# Antibody Fv substitutions against a ribosomal subunit interface protein

The target was the ribosomal subunit interface protein from Gammaproteobacteria.

Target sequence: MINITSKQFNVTDSIRERLNSRFEKLAKHEVPLNTPHVIITQERQQFKIEATVNIANGKLFAQAKAEDLYVAITALGQKLERQLNKQTHKAESSRRQRPVFEEPEEITDEAAA

Starting Fv, with VH and VL each numbered sequentially: VH: QVQLQESGPGLVKPSETLSLTCTVSGFSDDYFRLHWVRQAPGKGLEWLGVITNQGEISYNTPFTSRLTISVDTSKNQFSLKLSSVTAADTAVYYCARVDIFGNYHWGQGTLVTVSS VL: EIVLTQSPDFQSVTPKEKVTITCRASQSVGQLLHWYQQKPDQSPKLLIKHAEVLVSGIPSRFSGSGSGTDFTLTINSLEAEDAATYYCQQSTNLSLTFGQGTKLEIK

Structure prediction before any mutation:
Amino acid sequence: MINITSKQFNVTDSIRERLNSRFEKLAKHEVPLNTPHVIITQERQQFKIEATVNIANGKLFAQAKAEDLYVAITALGQKLERQLNKQTHKAESSRRQRPVFEEPEEITDEAAA
Amino acid sequence: QVQLQESGPGLVKPSETLSLTCTVSGFSDDYFRLHWVRQAPGKGLEWLGVITNQGEISYNTPFTSRLTISVDTSKNQFSLKLSSVTAADTAVYYCARVDIFGNYHWGQGTLVTVSS
Amino acid sequence: EIVLTQSPDFQSVTPKEKVTITCRASQSVGQLLHWYQQKPDQSPKLLIKHAEVLVSGIPSRFSGSGSGTDFTLTINSLEAEDAATYYCQQSTNLSLTFGQGTKLEIK
Repeated sequence: MINITSKQFNVTDSIRERLNSRFEKLAKHEVPLNTPHVIITQERQQFKIEATVNIANGKLFAQAKAEDLYVAITALGQKLERQLNKQTHKAESSRRQRPVFEEPEEITDEAAA
Repeated sequence: QVQLQESGPGLVKPSETLSLTCTVSGFSDDYFRLHWVRQAPGKGLEWLGVITNQGEISYNTPFTSRLTISVDTSKNQFSLKLSSVTAADTAVYYCARVDIFGNYHWGQGTLVTVSS
Repeated sequence: EIVLTQSPDFQSVTPKEKVTITCRASQSVGQLLHWYQQKPDQSPKLLIKHAEVLVSGIPSRFSGSGSGTDFTLTINSLEAEDAATYYCQQSTNLSLTFGQGTKLEIK
């Protein structure tokens, strides 16, 4: 289901399970998430995690950095969830004509969740 | 499950070098941060240093002149050498591995006594 | 160097009561603050990671909160087995710092 790429270390079952669990929570927003692609990069003291997800009305993109992967994954999920919430609330409140494509939000994660 | 075991001599004479090994098993990825921490009898926890899977080594400032940390990745063995020991270096020595999700796994510790 | 100061140093507590232990960092550690329980002659046992995340296998009566410089460990209904020394630990910049410890005794 999730396509996970990393060059610096093996993507273990536990990493896959953690990401799958996080994306399952996002699926509760009733927006189909197609072909999620996650890239994990290990930097000197941090992990950078990026996600690209196709949805019916466009594409979501988020990234996060943290000193460990648990914090990075949590922050990534929160950023994606905020974008999905905007999609849901946008549909409910719109008397406004807006483009169907919404650019991804980019949020700094220096304050770990 | 990750298991760590410290080993080495329990008694070291003053001015000599304390040498310990930590053998780590039960993990399947190449990621690690391996810390050495000690605890003097009746005292709190004192960080000594770390070695990472990217080859980075960092020492706590008071120990920079006396401490050497290394790894033999083919054996999953981590080594600590502390030179010029005194009675103040008497402590239980622990190794602790931090996994990629920030979980800390500790060894059971080994007491090292520095005595004439 | 980041200094962690715990409060109180000592606490004697009746079973079933709520216990609160605080940890203050000399500079921000974000969420990279962890809590340990240590009993005599045992290695430290991780209770809470990342300020508020309960570690698998730890009883739900333990909880953590805080961010930045001020953190709290809470035991919501103290049990006799919780008598131990508790430490906070930060993990920023490839280094660890520990608080001085809080010894918890049962009345």

All structures and binding outcomes here were predicted by computer modelling of the interface, not measured.

## VH Arg33 to lysine

Lysine in place of VH Arg33, in CDR-H1, left predicted affinity about the same. Arginine had hydrogen-bonded to the backbone of target Gln45, whereas lysine only grazed target Glu67. VH Asn53 also lost its hydrogen bond to target Gln42, so neither bond seemed essential. The starting design remained the current lead.

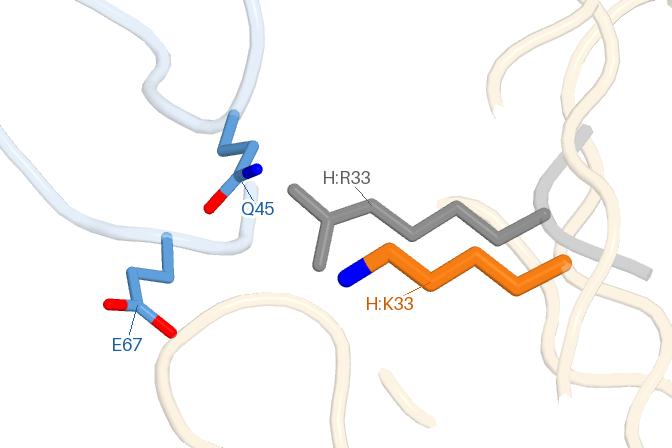
Lysine in place of VH Arg33 near target Gln45 and Glu67, with the old side chain gray, the new one orange and target residues blue. In every panel, a dashed line is a polar contact in that particular model; some don't hold up in repeat predictions, and the text doesn't count them.

## VL His50 to aspartate and VL Leu94 to threonine

With aspartate in place of VL His50 (CDR-L2) and threonine in place of VL Leu94 (CDR-L3), the candidate was predicted to bind far more weakly. Histidine had hydrogen-bonded to target Asp68 and lain against target Asp68, Tyr70 and Val71, while leucine had rested on target Gln45. The new residues could not be placed reliably. Repulsion between the two aspartates was a plausible cause, but neither substitution was tested alone. Both were dropped.

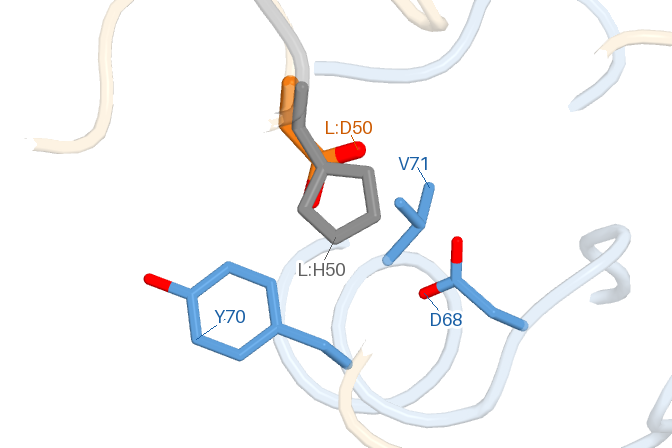
Aspartate in place of VL His50, laid onto the earlier design's pose beside target Asp68, Tyr70 and Val71.

## VH Ser28 to histidine and VH Phe101 to tyrosine

Histidine in place of VH Ser28 (CDR-H1), with tyrosine in place of VH Phe101 (CDR-H3), came out behind in the prediction. Serine had only brushed target Thr12, but phenylalanine had nestled among target Ser14, Ile15, Arg18, Leu69 and Tyr70. Burying an extra hydroxyl in that partly nonpolar site may have been costly, although an uncertain pose and the paired substitution left the cause open. Neither was kept.

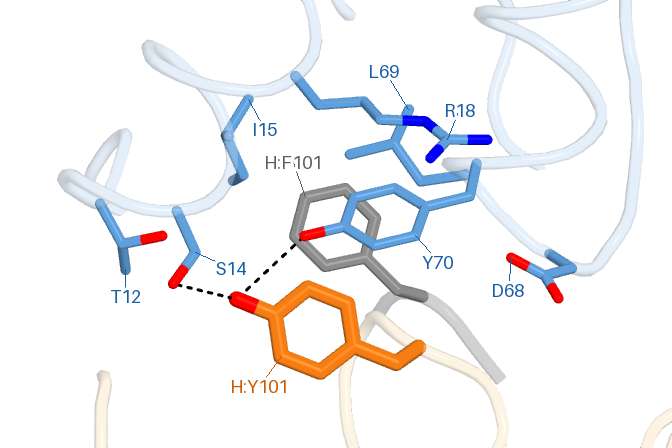
Tyrosine in place of VH Phe101, with target residues including Ser14, Ile15, Arg18, Leu69 and Tyr70.

## VH Ile100 to leucine

Leucine in place of VH Ile100, in CDR-H3, came out level in the prediction. Both residues contacted target Phe9, Ile15, Phe47 and Leu69 and made a backbone-to-backbone hydrogen bond with that leucine. In this setting, the hydrophobic patch apparently accepted either branching pattern. The current lead kept isoleucine.

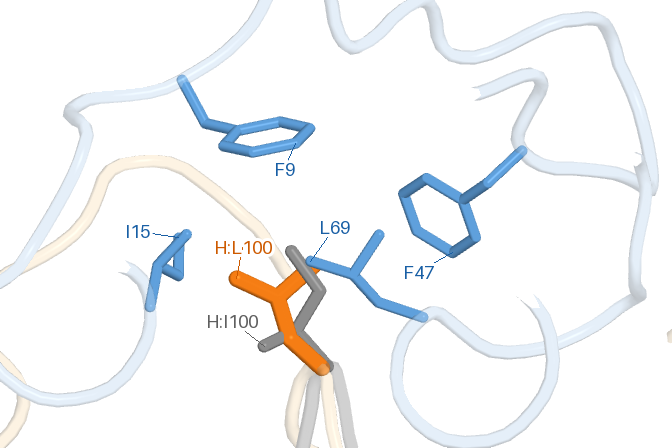
Leucine in place of VH Ile100 among target Phe9, Ile15, Phe47 and Leu69.

## VH Arg33 to lysine and VL Gln31 to valine

Predicted affinity hardly moved with lysine in place of VH Arg33 and valine in place of VL Gln31 (CDR-L1). Valine met target Val71, where glutamine had made no lasting contact. Lysine again gave up the bond to the backbone of target Gln45 and merely skimmed target Glu67. Also lost were the hydrogen bond from VH Asn53 to target Gln42 and the salt bridge from VH Glu56 to target Arg44. Gains and losses may have cancelled, and the current lead stood.

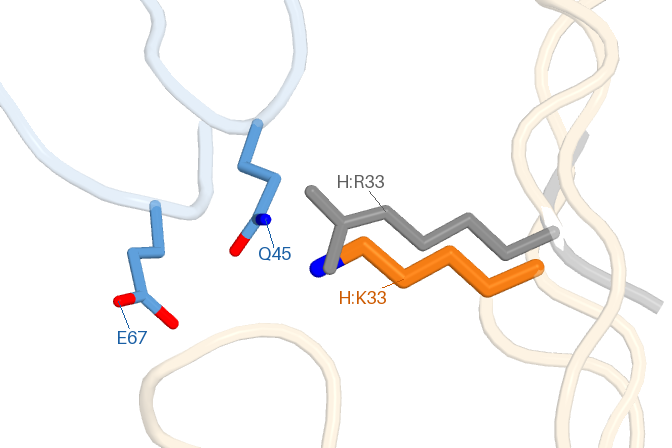
Lysine in place of VH Arg33, shown with target Gln45 and Glu67.

## VH Tyr31 to tryptophan and VL Lys49 to leucine

The candidate with tryptophan in place of VH Tyr31 (CDR-H1) and leucine in place of VL Lys49 (framework) was predicted to bind far more tightly. Tyrosine had leaned on target Gln42 and Phe47. Tryptophan, whose larger ring carries an NH donor, kept the aromatic contact and hydrogen-bonded to the glutamine. Leucine lost lysine's contact with target Tyr70.

Nearby, VH Gln54 switched from packing against target Gln42 to hydrogen-bonding with it, as VH Asn53 lost its own bond there. VH Glu56 gained a hydrogen bond to target Gln45, and VH Phe101 left target Tyr70. The rearranged polar network may have contributed, but this comparison could not divide the credit. The candidate became the current lead.

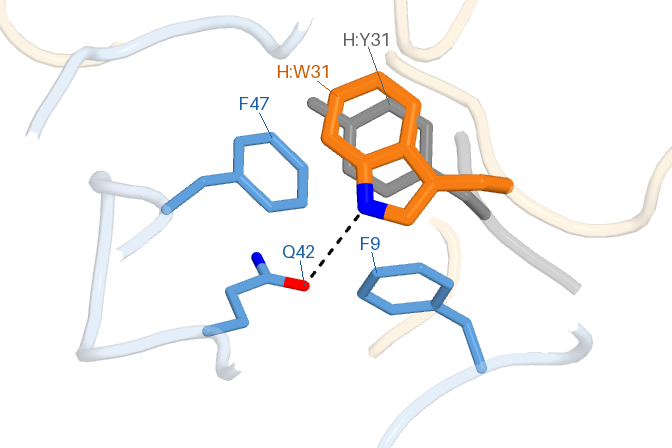
Tryptophan in place of VH Tyr31 beside target Phe9, Gln42 and Phe47.

## VH Arg33 to lysine and VL Asn93 to glycine

Predicted affinity increased with lysine in place of VH Arg33 and glycine in place of VL Asn93 (CDR-L3). This time lysine hydrogen-bonded to target Gln45, whose backbone arginine had held, although VH Gln54 lost its bond to target Gln42. Glycine preserved asparagine's backbone hydrogen bond to target Glu67. Its flexibility may have eased the loop's fit, or lysine may have suited its altered surroundings. Both were carried into the current lead.

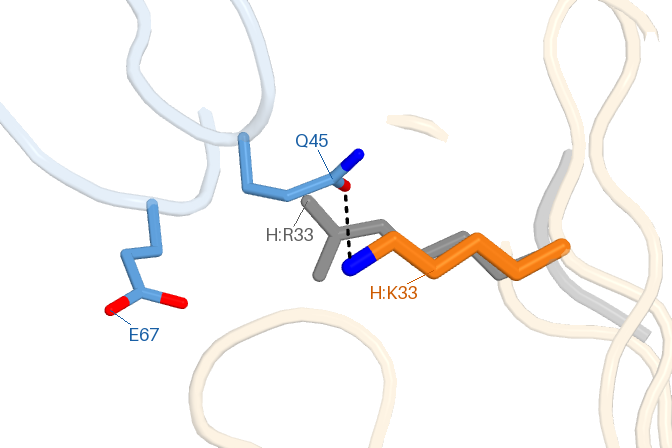
Lysine in place of VH Arg33 alongside target Gln45 and Glu67.

## VL Gly93 and VL Leu94 to phenylalanine

Phenylalanine in place of both VL Gly93 and VL Leu94 was expected to hurt binding. VL Phe93 lost the backbone bond to target Glu67 and only brushed that residue and target Gln46. VL Phe94 rested on target Gln45, as leucine had. Two bulky rings may have strained the loop, and new packing between VH Trp31 and target Gln42 did not compensate. The pair was discarded.

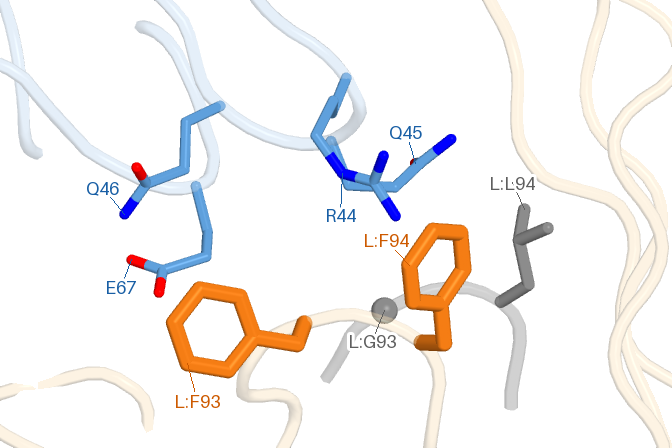
Phenylalanine in place of VL Gly93 and VL Leu94 near target Arg44, Gln45, Gln46 and Glu67.

## VH Ile100 to leucine and VL Gln31 to methionine

Leucine in place of VH Ile100, with methionine in place of VL Gln31, came out far behind in the prediction. Methionine settled against target Val71, which glutamine had only grazed. Leucine kept the packing and backbone bond with target Leu69 but lost target Phe9 and Phe47. The hydrogen bonds from VH Trp31 to target Gln42 and VH Lys33 to target Gln45 also vanished. Since leucine had been tolerated earlier, the cause may have lain in methionine, the combination or the changed background. Neither was retained.

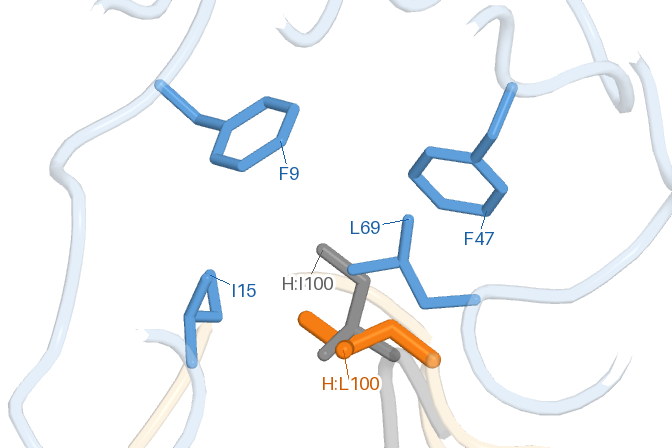
Leucine in place of VH Ile100, shown with target Phe9, Ile15, Phe47 and Leu69.

## VH Trp31 to methionine and VL Leu32 to arginine

With methionine in place of VH Trp31 and arginine in place of VL Leu32 (CDR-L1), the candidate was expected to be a much weaker binder. Methionine held neither of tryptophan's partners, target Gln42 and Phe47. Arginine retained leucine's packing against target Glu67 and added salt bridges to it and target Asp109.

The pose shifted, bringing VH Asp29 onto target Asn10 and VH Phe32 onto target Gln42, while VH Lys33 lost its bond to target Gln45 and VH Phe101 left target Arg18. The new salt bridges apparently could not offset the disruption, and the current lead was unchanged.

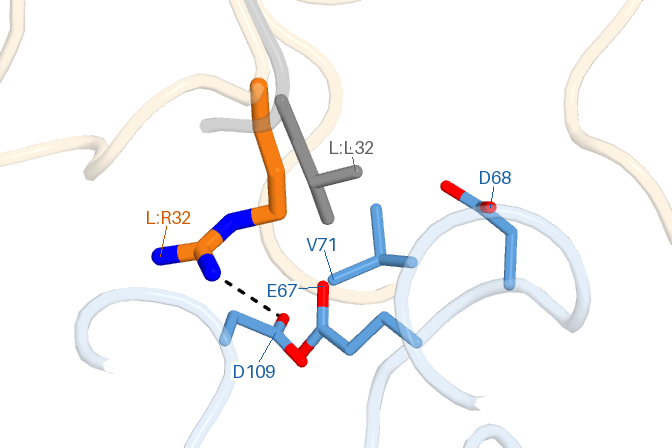
Arginine in place of VL Leu32 with target Glu67, Asp68, Val71 and Asp109.

## VH Trp31 to tyrosine

Tyrosine in place of VH Trp31 decreased predicted affinity. It lay against target Gln42 and Phe47 but lacked tryptophan's hydrogen bond to the glutamine. This single reversal isolated a benefit from tryptophan, probably because its ring offered packing and a well-placed donor together. Tryptophan stayed.

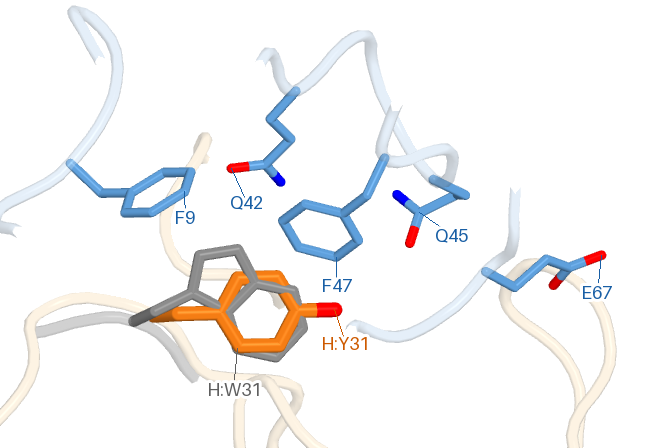
Tyrosine in place of VH Trp31, with target residues including Phe9, Gln42 and Phe47.

## VL Thr92 to arginine

Arginine in place of VL Thr92, in CDR-L3, was expected neither to help nor to hurt. Both residues made only glancing contact with target Glu67, and no salt bridge formed despite the opposite charges of arginine and glutamate. The current lead kept threonine.

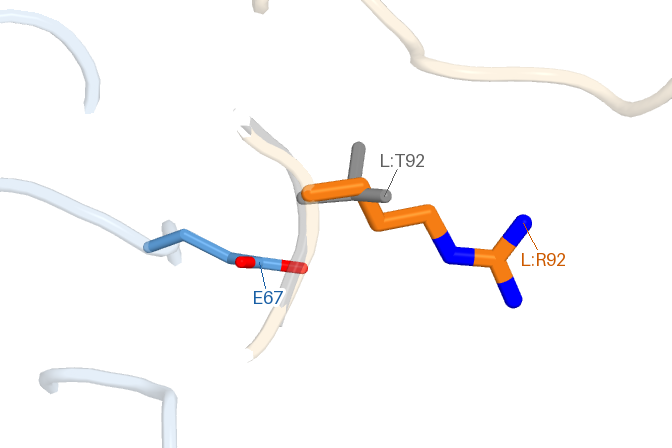
Arginine in place of VL Thr92 near target Glu67.

## VL Gln31 to valine

With valine in place of VL Gln31 as its only substitution, the candidate was predicted to bind more tightly. Glutamine had scarcely reached target Val71, whereas valine sat against both target Val71 and Ala113. A compact hydrophobic side chain plausibly matched these small nonpolar partners. Its earlier neutral showing had come in another background, with polar contacts lost and no packing against target Ala113. This candidate became the current lead.

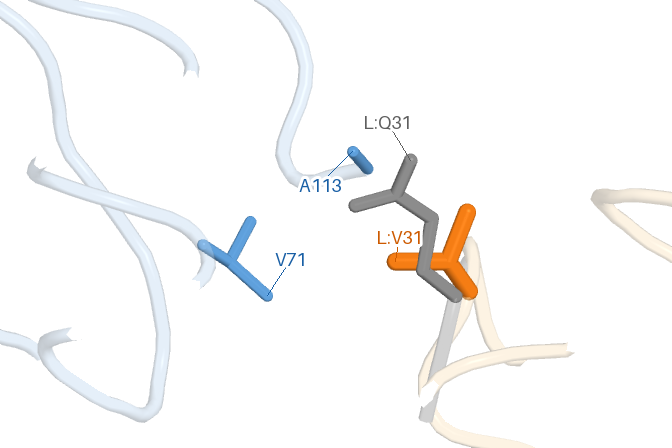
Valine in place of VL Gln31 beside target Val71 and Ala113.

## VH Trp31 to tyrosine and VL Leu49 to lysine

Predicted affinity decreased sharply with tyrosine in place of VH Trp31 and lysine in place of VL Leu49. Tyrosine again touched target Gln42 and Phe47 without the hydrogen bond. The loss exceeded that for tyrosine alone in the previous lead, hinting that VL Leu49 mattered too. The contacts did not explain why, since neither leucine nor lysine steadily engaged the target. Both reversals were dropped.

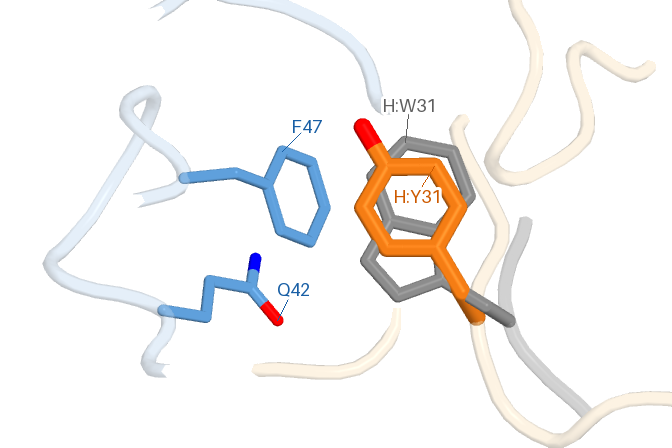
Tyrosine in place of VH Trp31 next to target Gln42 and Phe47.

## VH Lys33 to glutamine and VL Gly30 to methionine

Glutamine in place of VH Lys33, with methionine in place of VL Gly30 (CDR-L1), was expected to give a weaker binder. Glutamine still hydrogen-bonded to target Gln45. Methionine skimmed target Glu67 and Ala112, much as glycine had skimmed target Ala112 and Ala113. These contacts offered little explanation, though losing lysine's charge or glycine's flexibility could have mattered. The current lead stood.

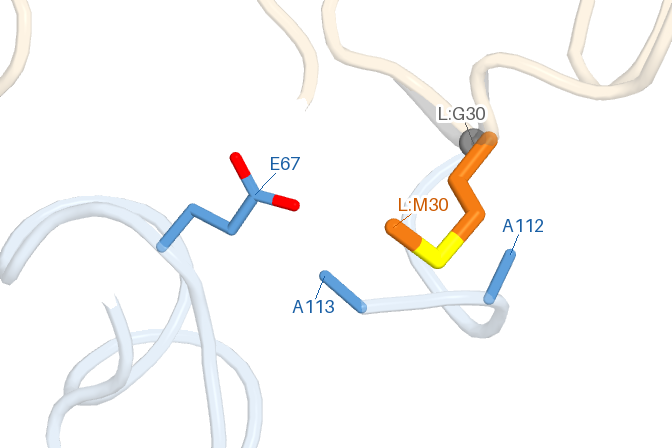
Methionine in place of VL Gly30 near target Glu67, Ala112 and Ala113.

## VH Asp30 to glutamate

Glutamate in place of VH Asp30, in CDR-H1, was predicted to bind about equally well. Aspartate had lightly touched target Asn10, and glutamate added only a faint contact with target Phe9. Lengthening an acid at the rim seemed to matter little, and aspartate stayed.

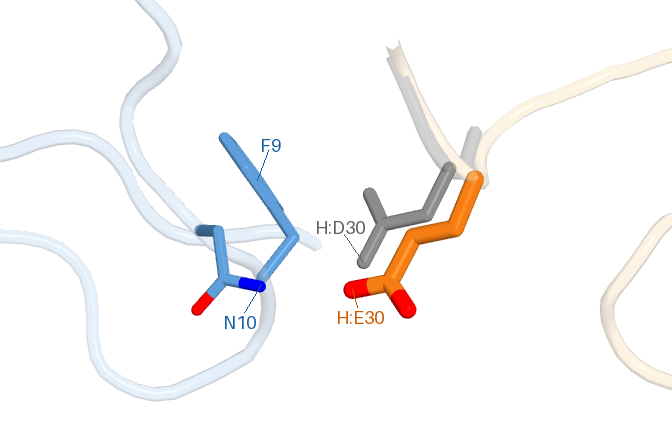
Glutamate in place of VH Asp30 beside target Phe9 and Asn10.

## VH Asn53 to aspartate and VL Leu94 to phenylalanine

Aspartate in place of VH Asn53 (CDR-H2), with phenylalanine in place of VL Leu94, came out behind in the prediction. Neither asparagine nor aspartate had a persistent target contact, and phenylalanine met target Gln45 as leucine had, so the contacts left the loss unexplained. VL Phe94 had now appeared in two losing candidates, though never alone. Neither substitution was kept.

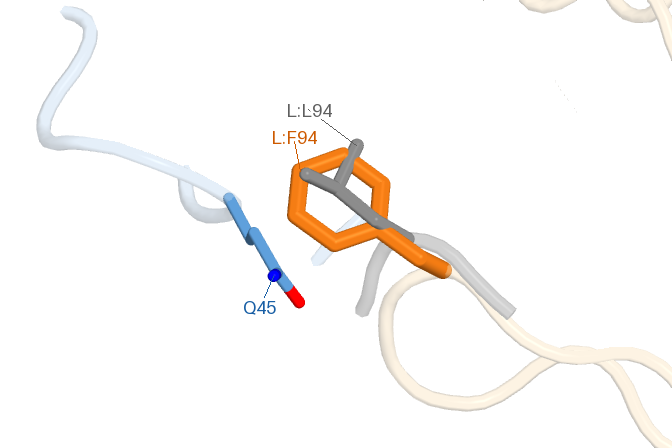
Phenylalanine in place of VL Leu94 next to target Gln45.

## The final design

The best design overall carried tryptophan in place of VH Tyr31, lysine in place of VH Arg33, valine in place of VL Gln31, leucine in place of VL Lys49 and glycine in place of VL Asn93. It was predicted to bind far more tightly than the start, with a confidently modelled interface.

Final sequence: VH: QVQLQESGPGLVKPSETLSLTCTVSGFSDDWFKLHWVRQAPGKGLEWLGVITNQGEISYNTPFTSRLTISVDTSKNQFSLKLSSVTAADTAVYYCARVDIFGNYHWGQGTLVTVSS VL: EIVLTQSPDFQSVTPKEKVTITCRASQSVGVLLHWYQQKPDQSPKLLILHAEVLVSGIPSRFSGSGSGTDFTLTINSLEAEDAATYYCQQSTGLSLTFGQGTKLEIK

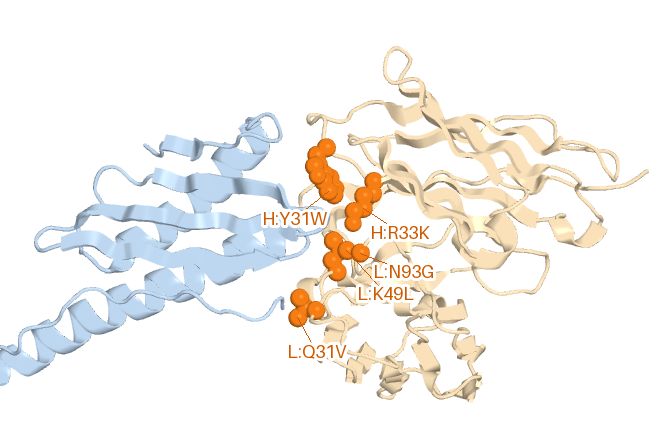
The whole final complex, with the target pale blue, the binder pale orange and side chains that differ from the start as orange spheres.

## What this target wants from a binder

The predictions favored a hydrophobic CDR-H3, with VH Ile100 against target Phe9, Phe47 and Leu69, backbone-bonded to the last, and VH Phe101 against target Ser14, Ile15, Arg18 and Leu69. The clearest individual preferences were for VH Trp31, an aromatic donor spanning target Gln42 and Phe47, and for compact, nonpolar VL Val31 beside target Val71 and Ala113.

Around these, the favored design held target Gln45 through hydrogen bonds from VH Lys33 and VH Glu56 and packing from VL Leu94. It met target Glu67 with aliphatic VL Leu32 and a backbone bond from VL Gly93. VL His50 hydrogen-bonded to target Asp68 and, with VL Val53, covered target Tyr70. Leucine also seemed preferable at VL position 49, despite having no steady contact.

The predictions argued against replacing VH Trp31, and added positive charge near target Glu67 brought no gain in the candidates tested. More tentatively, since the evidence came from paired substitutions, they disfavored an acid at VL 50, tyrosine at VH 101, glutamine at VH 33, methionine at VL 30 or 31, and bulky rings at VL 93 and 94.